Fitting a nanobody to a VRR-NUC domain

The starting design is a nanobody that lies against a largely helical patch of a VRR-NUC domain-containing protein from Actinomycetes, using all three CDR loops and part of its framework. The structures are all predicted, and every effect described rests on a computed interface score rather than a measurement.

Target sequence: MGEHRITEAELQQRIVQAAGLYGWRVAHFRPARTVQGWRTPMQGDVGVPDLILARDGRVLLAELKSDRGRPTPDQELWLEALGDHGRLWRPADWIKINSELLRRHR

Starting nanobody: QVQLQESGGGLVEAGGSLRLSCLGSGLTSRLAARGWFRQAPGKEREFVASIFAIDEDTNYADSVKGRFTISRDNAKNTVYLQMSSLKPEDTAVYYCAGTDNWTRSVWGQGTQVTVSS

Here is the predicted structure of the unmutated complex.
Amino acid sequence: MGEHRITEAELQQRIVQAAGLYGWRVAHFRPARTVQGWRTPMQGDVGVPDLILARDGRVLLAELKSDRGRPTPDQELWLEALGDHGRLWRPADWIKINSELLRRHR
Amino acid sequence: QVQLQESGGGLVEAGGSLRLSCLGSGLTSRLAARGWFRQAPGKEREFVASIFAIDEDTNYADSVKGRFTISRDNAKNTVYLQMSSLKPEDTAVYYCAGTDNWTRSVWGQGTQVTVSS
């Protein structure tokens, strides 16, 4: 049983590694340095989940948080709008995340 | 450029054992996850086992749990699949794969494993 506490950054690494190994396309929106501080280069509604995963017609948009972190109100609105395609993933969810990414034919 | 090459396949009797090796070349030290997949004639490729570099977290398909063990030797840039209690249904071409943090997986050419009854 390989449970140990991992950080949000380590979770992201594992998700990206698992997604790549299991055949998902994966993209991450990264903040960029601006005169106003770190900002994600986008237009539209703020709070979009920062990971996009796609495989065989299936799409997931995932918001990653630490075990104690909470989505912002804008992130919550995004997750609600995405319905079954949205994910709020925390380090404690790793085993379920890995199983979901491995499983084909949803 | 990263390349993976499998070896160790062959013909073995049911109940026997084989050890597959996946040697990496190029910048394979940056492959953070490695795995084994297999494809039998007329079937889709299926997952066998995976290993993550950070804590060597391993995962196995239900069909091989307790019989197969994945491991890695970072000094040799090699990932192994120790197969035991082999069955005819394990007959397949075995592929190793690896991924870095942000690119699609790299695949080897495959090695044939044939288990005779």
């Amino acid at each position: 049983m390989g449970e140990h506490r991992i950080t949000e950054a380590e979770l992201q690494q594992r998700i990206v590694q698992a997604a790549g190994l299991y055949g998902w396309r994966v993209a991450h929106f990264r903040p960029a340095r601006t005169v106003q501080g770190w900002r994600t280069p986008m237009q539209g509604d703020v709070g979009v989940p920062d990971l996009i995963l796609a495989r065989d017609g299936r799409v997931l948009l995932a918001e990653l948080k630490s075990d104690r972190g909470r989505p912002t109100p804008d992130q919550e609105l995004w997750l609600e709008a995405l319905g079954d395609h949205g994910r709020l993933w925390r380090p404690a969810d790793w085993i379920k995340i890995n199983s979901e990414l491995l499983r084909r034919h949803r | 450029q990263v390349q993976l090459q499998e070896s160790g396949g062959g013909l073995v009797e049911a109940g026997g054992s084989l050890r597959l090796s996946c040697l990496g070349s190029g910048l394979t030290s940056r492959l953070a996850a490695r795995g084994w997949f297999r494809q039998a004639p007329g079937k889709e490729r299926e997952f066998v086992a995976s290993i993550f570099a950070i804590d060597e977290d391993t995962n196995y398909a239900d069909s091989v749990k307790g019989r197969f063990t994945i491991s890695r030797d970072n000094a040799k840039n090699t990932v192994y699949l120790q197969m035991s209690s082999l069955k005819p249904e394990d007959t397949a071409v075995y592929y190793c794969a690896g991924t870095d943090n942000w690119t699609r997986s790299v695949w080897g050419q495959g090695t044939q494993v044939t288990v005779s009854s």

Numbering runs sequentially along each chain, with no antibody scheme. The nanobody's framework residues F37 and F47 cover a hydrophobic patch formed by target L21, Y22 and L102. In CDR2, F52 rests on target Q17, A18 and W94, while D55 and D57 form salt bridges with target R14. In CDR3, T99 lies over target Q17, G20 and L21, and W102 reaches target V16, V26 and H28.

What does G35S do in CDR1? Result: the mutant is far inferior to the start by the score. G35 only grazes target L21, and with serine the nanobody cannot be placed reliably. There may be no room for a side chain here, though the contacts do not establish that. Glycine stays.

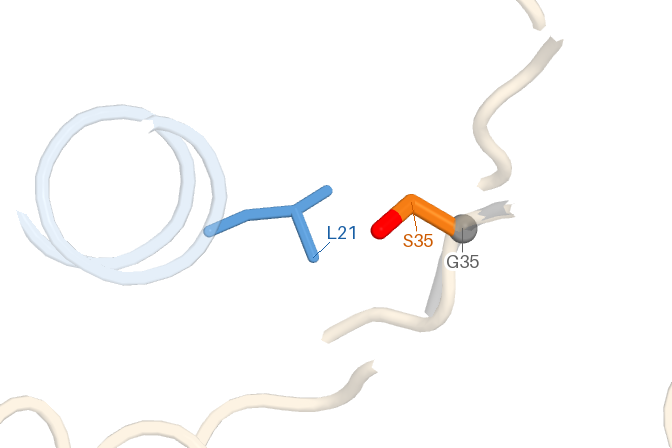
G35S laid onto the earlier pose near target L21, with the old residue in gray, the new in orange and the target in blue. Only one of the repeated predictions is pictured each time, with dashes for its possible hydrogen bonds; the text follows the consensus of the predictions, so the two can differ.

How does S105R fare in CDR3? Result: it is predicted to improve binding. Serine hardly reaches target G20 and L21, whereas arginine lies against L21 and hydrogen bonds to its backbone. Its long stem and polar tip probably suit both parts of that residue. Although the nanobody's D57 loses its salt bridge to target R14, this becomes the best design so far.

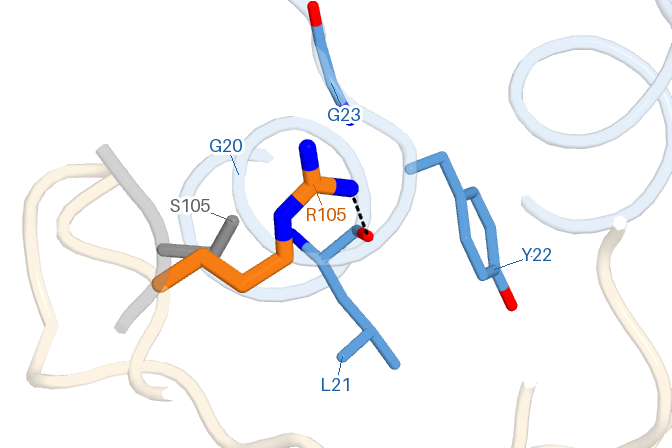
S105R beside target G20, L21, Y22 and G23.

What happens with T99V+N101D+W102L in CDR3? Result: the score is about level with the best design so far. Valine keeps threonine's packing but lacks its hydrogen bond to the backbone of target Q17. D101 lets go of target Q17, and L102 gives up target V16, V26 and H28, while the nanobody's T103 picks up V16. The lost contacts seem dispensable or compensated. The edits are not kept.

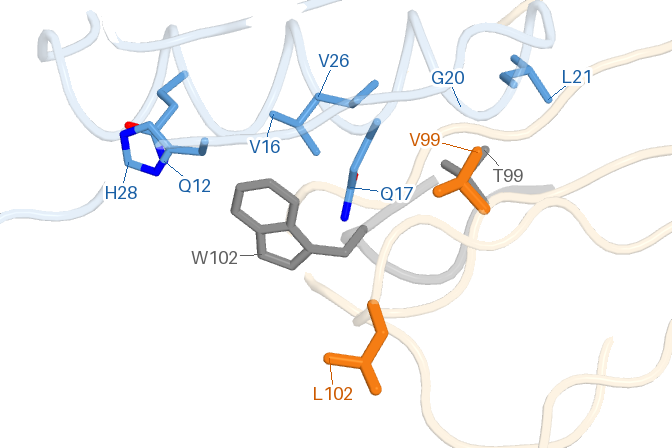
T99V and W102L with target residues including V16, Q17, L21, V26 and H28.

And T99V alone? Result: predicted binding is essentially unchanged. Valine, similar to threonine in shape, still covers target G20 and L21 but loses both the packing and the hydrogen bond at Q17. The hydroxyl appears to add little. Threonine remains in place.

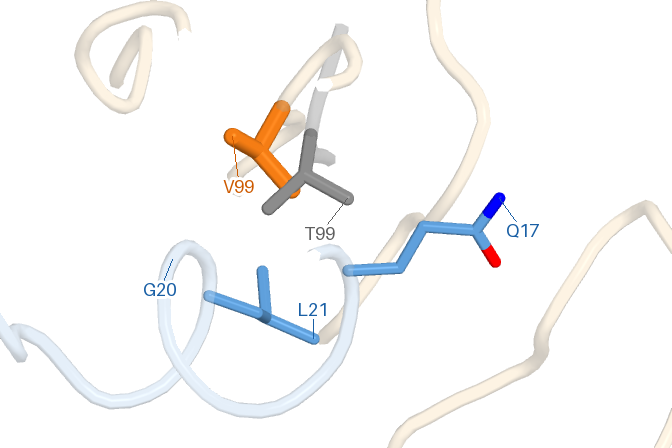
T99V next to target Q17, G20 and L21.

What about S50R in CDR2? Result: the edit is predicted to stabilize the complex. Serine already touches and hydrogen bonds to target Y22. Arginine does the same, and adds packing against target L21 and a hydrogen bond to target N98, so its reach plausibly explains the gain. Nearby, the nanobody's F52 meets target R14 and its D57 loses a hydrogen bond to target W94. S50R is carried forward with S105R.

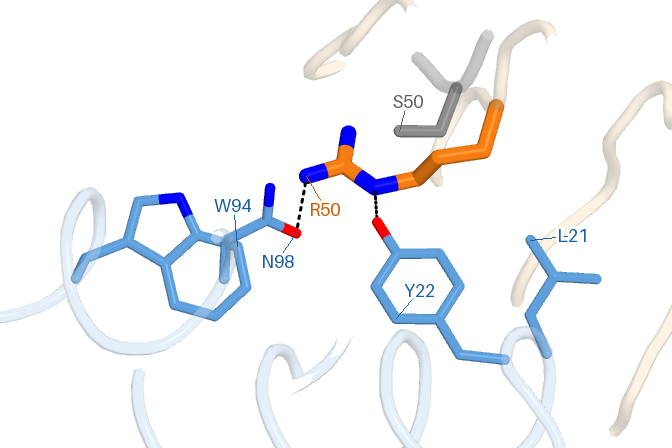
S50R among target L21, Y22, W94 and N98.

How does CDR2 respond to R50K+D57T+N59K? Result: this mutant is predicted to impair binding severely. Beforehand, R50 links target L21, Y22 and N98, D57 pairs with target R14 again, and N59 makes only glancing contact. Afterward, no dependable pose emerges. Lysine may be unable to reproduce arginine's hydrogen bonds, or the more positive loop may sit poorly near target R14, but the causes cannot be separated. All three edits are dropped.

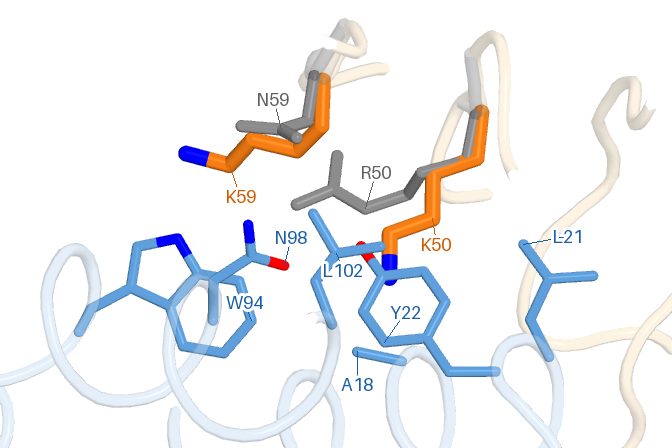
R50K and N59K laid onto the earlier pose, with target residues including L21, Y22, N98 and L102.

What comes of R105W? Result: it is far inferior by the score. The prediction no longer settles on a pose. A rigid, bulky indole probably cannot match the way flexible arginine lies along target L21 while bonding to its backbone. R105 stays.

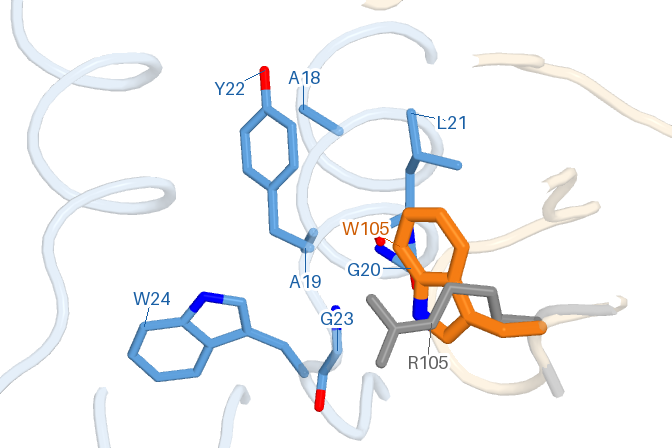
R105W laid onto the earlier pose beside the target stretch from A18 to W24.

What does A33I+T99V+T103Y do across CDR1 and CDR3? Result: the mutant is superior by the score. Where alanine touches only target Q17, I33 covers Q17, A18 and L21 and makes a backbone hydrogen bond with Q17. V99 adds target Q17 to its position's contacts with G20 and L21. T103 has no lasting contact, but tyrosine settles onto target V16 and V26. In exchange, the nanobody's A32, F52 and W102 release target Q17, A18 and V16, respectively.

Fuller hydrophobic packing is a likely reason for the gain. T99V alone made little difference earlier, which points toward the other two edits without isolating either. All three join the best design so far.

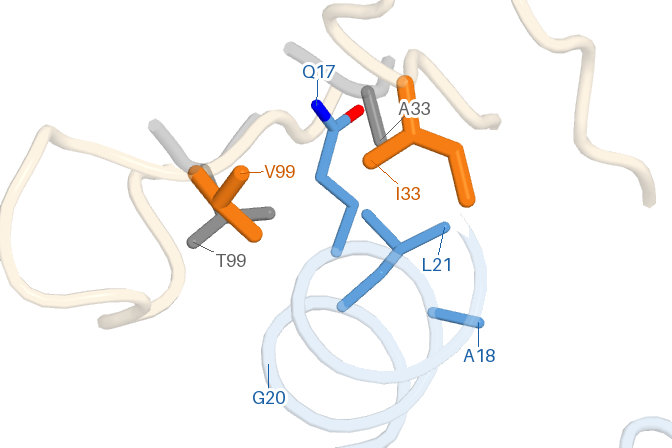
A33I and T99V against target Q17, A18, G20 and L21.

How does R50P+D55P+Y103K compare? Result: it is predicted to destabilize the complex greatly. P50 loses arginine's hydrogen bonds and scarcely reaches target L21 and Y22. P55 trades the salt bridge with target R14 for packing and a backbone hydrogen bond, and K103 leaves target V16 and V26. The pose shifts, restoring some contacts for the nanobody's F52 and W102 but loosening the hold of I33 and V99 on target Q17. Lost packing and proline's backbone constraints could both contribute. The mutant is discarded.

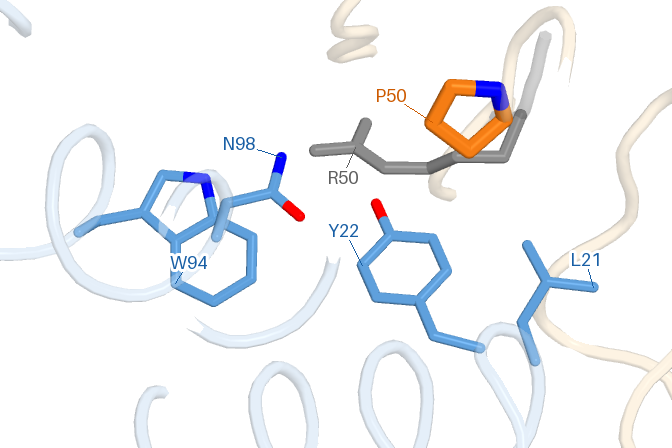
R50P near target L21, Y22, W94 and N98.

What is the effect of Y103H? Result: predicted stability is about the same. Histidine covers target V16 and V26 as tyrosine does, suggesting that a smaller ring suffices. Elsewhere, the nanobody's L31 gains contact with target R14 and Q17, while its V99 slips off Q17. Tyrosine is retained.

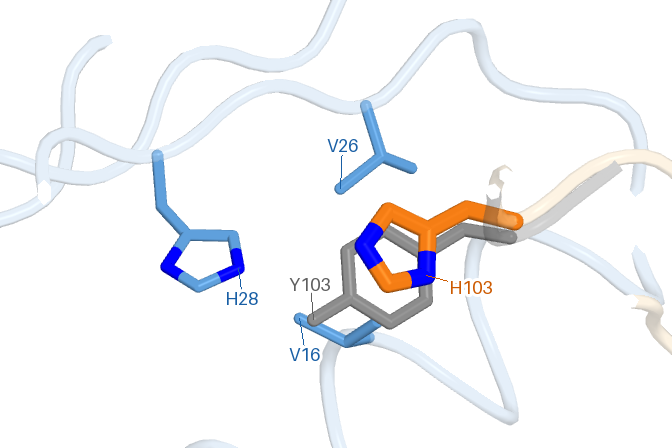
Y103H with target V16, V26 and H28.

What about Y103L? Result: it roughly ties by the score. Leucine also rests on target V16 and V26, although target Q17 loses its hydrogen bond with I33 and its contact with V99 on the nanobody. The two target valines apparently accept aliphatic and aromatic partners alike. Y103 stays.

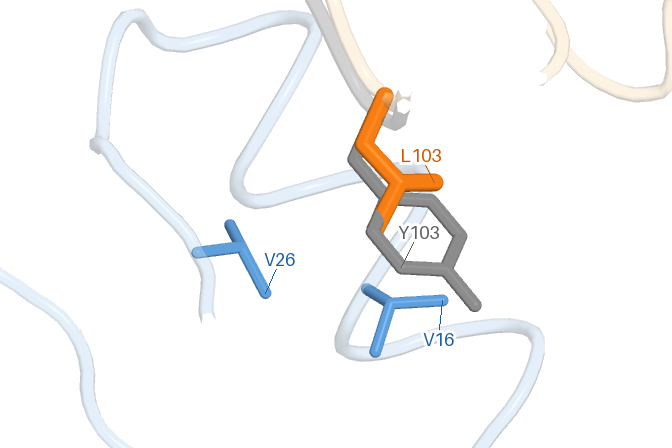
Y103L against target V16 and V26.

How does A32N fare in CDR1? Result: binding is predicted to hold steady. Alanine just brushes target Q17, while N32 makes a backbone hydrogen bond with it. The nanobody's L31 also meets target R14, and its Y103 touches and hydrogen bonds to target H28. These extra contacts bring no clear benefit, and the edit is left out.

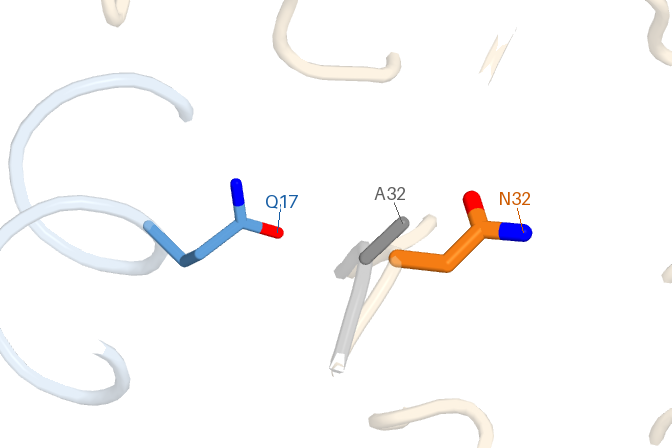
A32N beside target Q17.

And A32S? Result: the score hardly moves. Serine, like alanine, only skims target Q17, consistent with a position at the interface rim. The salt bridge from the nanobody's D57 to target R14 disappears without evident cost. Alanine stays.

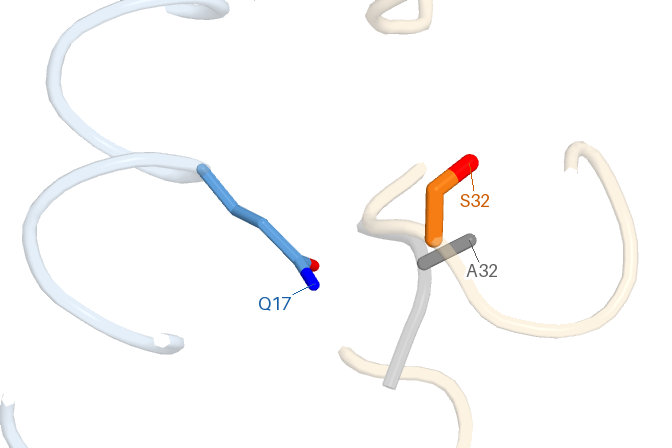
A32S beside target Q17.

What does D55E do in CDR2? Result: there is no clear change in predicted binding. Aspartate pairs with target R14, but the longer glutamate finds no consistent partner. That salt bridge seems to contribute little, perhaps because water competes for both charges. D55 is kept.

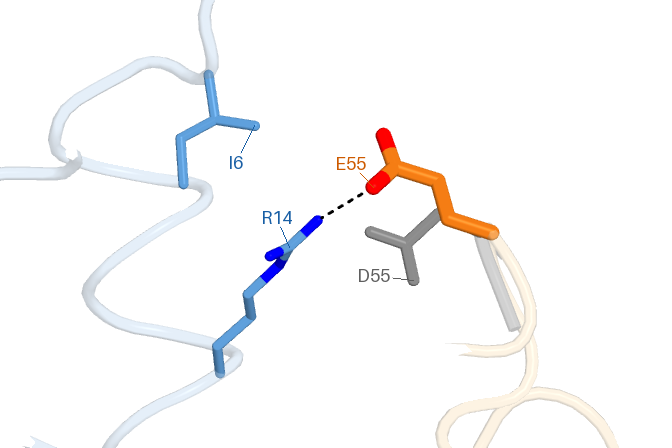
D55E with target I6 and R14.

What happens with L31T in CDR1? Result: the complex is predicted to be about as stable. Both side chains make only faint contact with target Q17. The nanobody's R30 comes close to the target's own R30, and its V99 loses contact with target Q17, with no apparent penalty. The edit is not adopted.

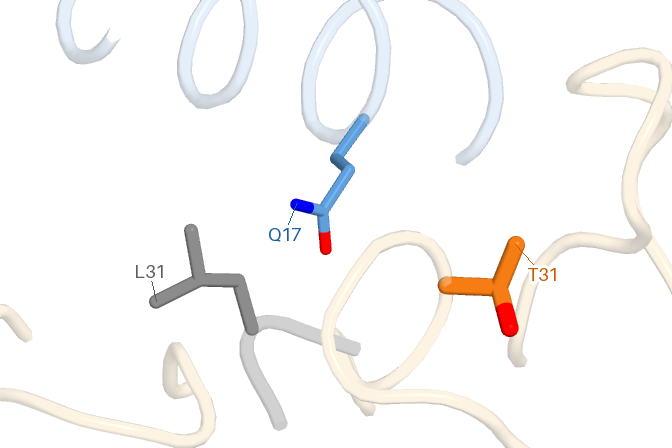
L31T near target Q17, with the earlier nanobody laid onto the new pose.

How does D57Q compare? Result: it is on par with the best design so far by the score. In that design, D57 has a salt bridge to target R14 and a hydrogen bond to target W94, and glutamine barely reaches either. Each of the two CDR2 aspartates therefore looks replaceable while the other is present. D57 remains.

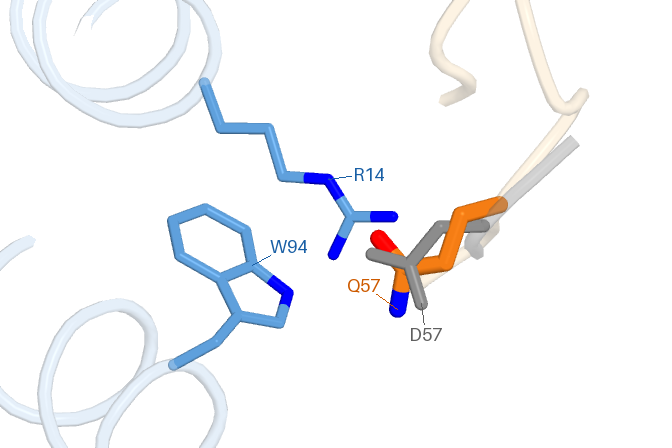
D57Q near target R14 and W94.

What comes of I33G+D57N+G98L? Result: the combination is predicted to impair binding sharply. G33 keeps the backbone hydrogen bond with target Q17 but loses isoleucine's packing against Q17, A18 and L21, though the nanobody's F52 regains A18. N57 gives up the bonds to target R14 and W94, and L98 is as marginal a partner for target L21 as glycine is. Since D57Q is tolerated, a gap at 33 or crowding at 98 seems the likelier cause, but neither is tested alone. None of the edits is kept.

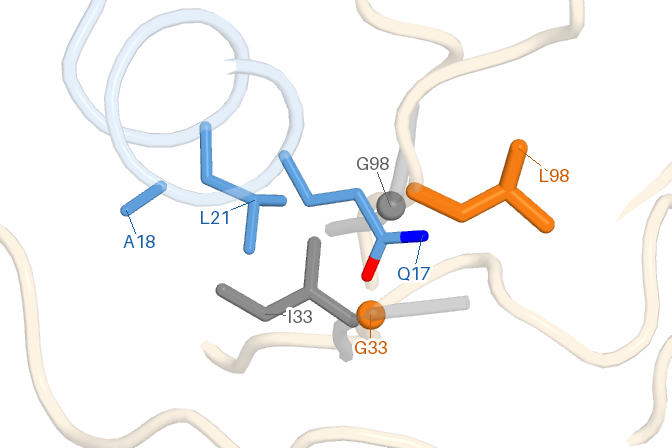
I33G and G98L with target Q17, A18 and L21.

What is the effect of L31K? Result: predicted binding stays much the same. Lysine, like leucine and threonine, only grazes target Q17, so this position seems to demand little. The nanobody's D57 loses its salt bridge to target R14 and its V99 parts from target Q17, again without clear cost. Leucine stays.

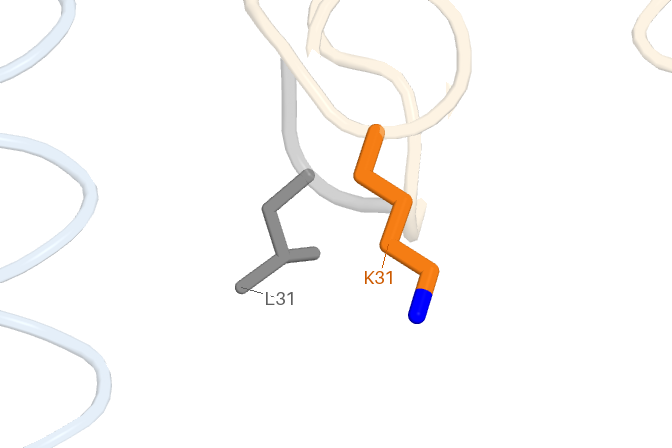
L31K, with the earlier nanobody laid onto the new pose and no target residue close enough to draw.

The best design overall is A33I+S50R+T99V+T103Y+S105R. It is far superior to the start by the score, and its interface is predicted with confidence, even though the nanobody's R105 sits near a like charge, target R104.

Final nanobody: QVQLQESGGGLVEAGGSLRLSCLGSGLTSRLAIRGWFRQAPGKEREFVARIFAIDEDTNYADSVKGRFTISRDNAKNTVYLQMSSLKPEDTAVYYCAGVDNWYRRVWGQGTQVTVSS

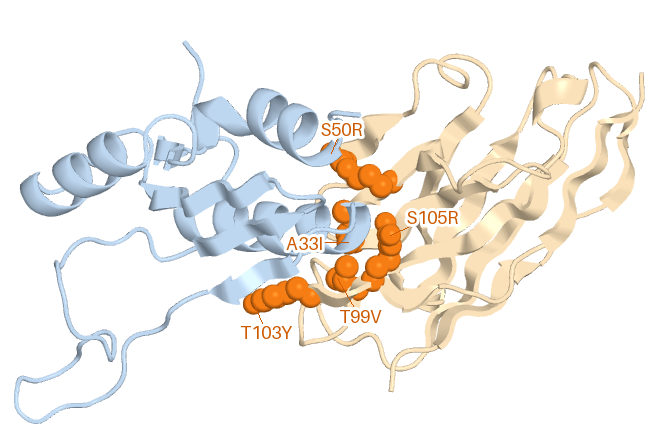
The final complex, with the target in pale blue, the nanobody in pale orange and the side chains that differ from the start as orange spheres.

For this target, the predictions favor a binder that surrounds L21 and Y22. On the nanobody, F37 and F47 supply an aromatic base, and arginines at 50 and 105 combine packing with hydrogen bonds, the first to target Y22 and N98 and the second to the backbone of target L21. These arginines have the clearest support, since each helps as a single edit. The predictions also favor, as a group, isoleucine at 33 and valine at 99 along the target helix from Q17 to L21, plus a side chain at 103 that covers target V16 and V26. Tyrosine, histidine and leucine serve about equally there.

Nanobody positions 31 and 32 tolerate the substitutions tried, and either salt bridge to target R14 can go with little predicted effect. The predictions argue against serine in place of G35 and tryptophan in place of R105. They also disfavor the combinations that remove R50, and the one that strips the side chain from 33 while adding bulk at 98, although the blame within those mutants remains uncertain.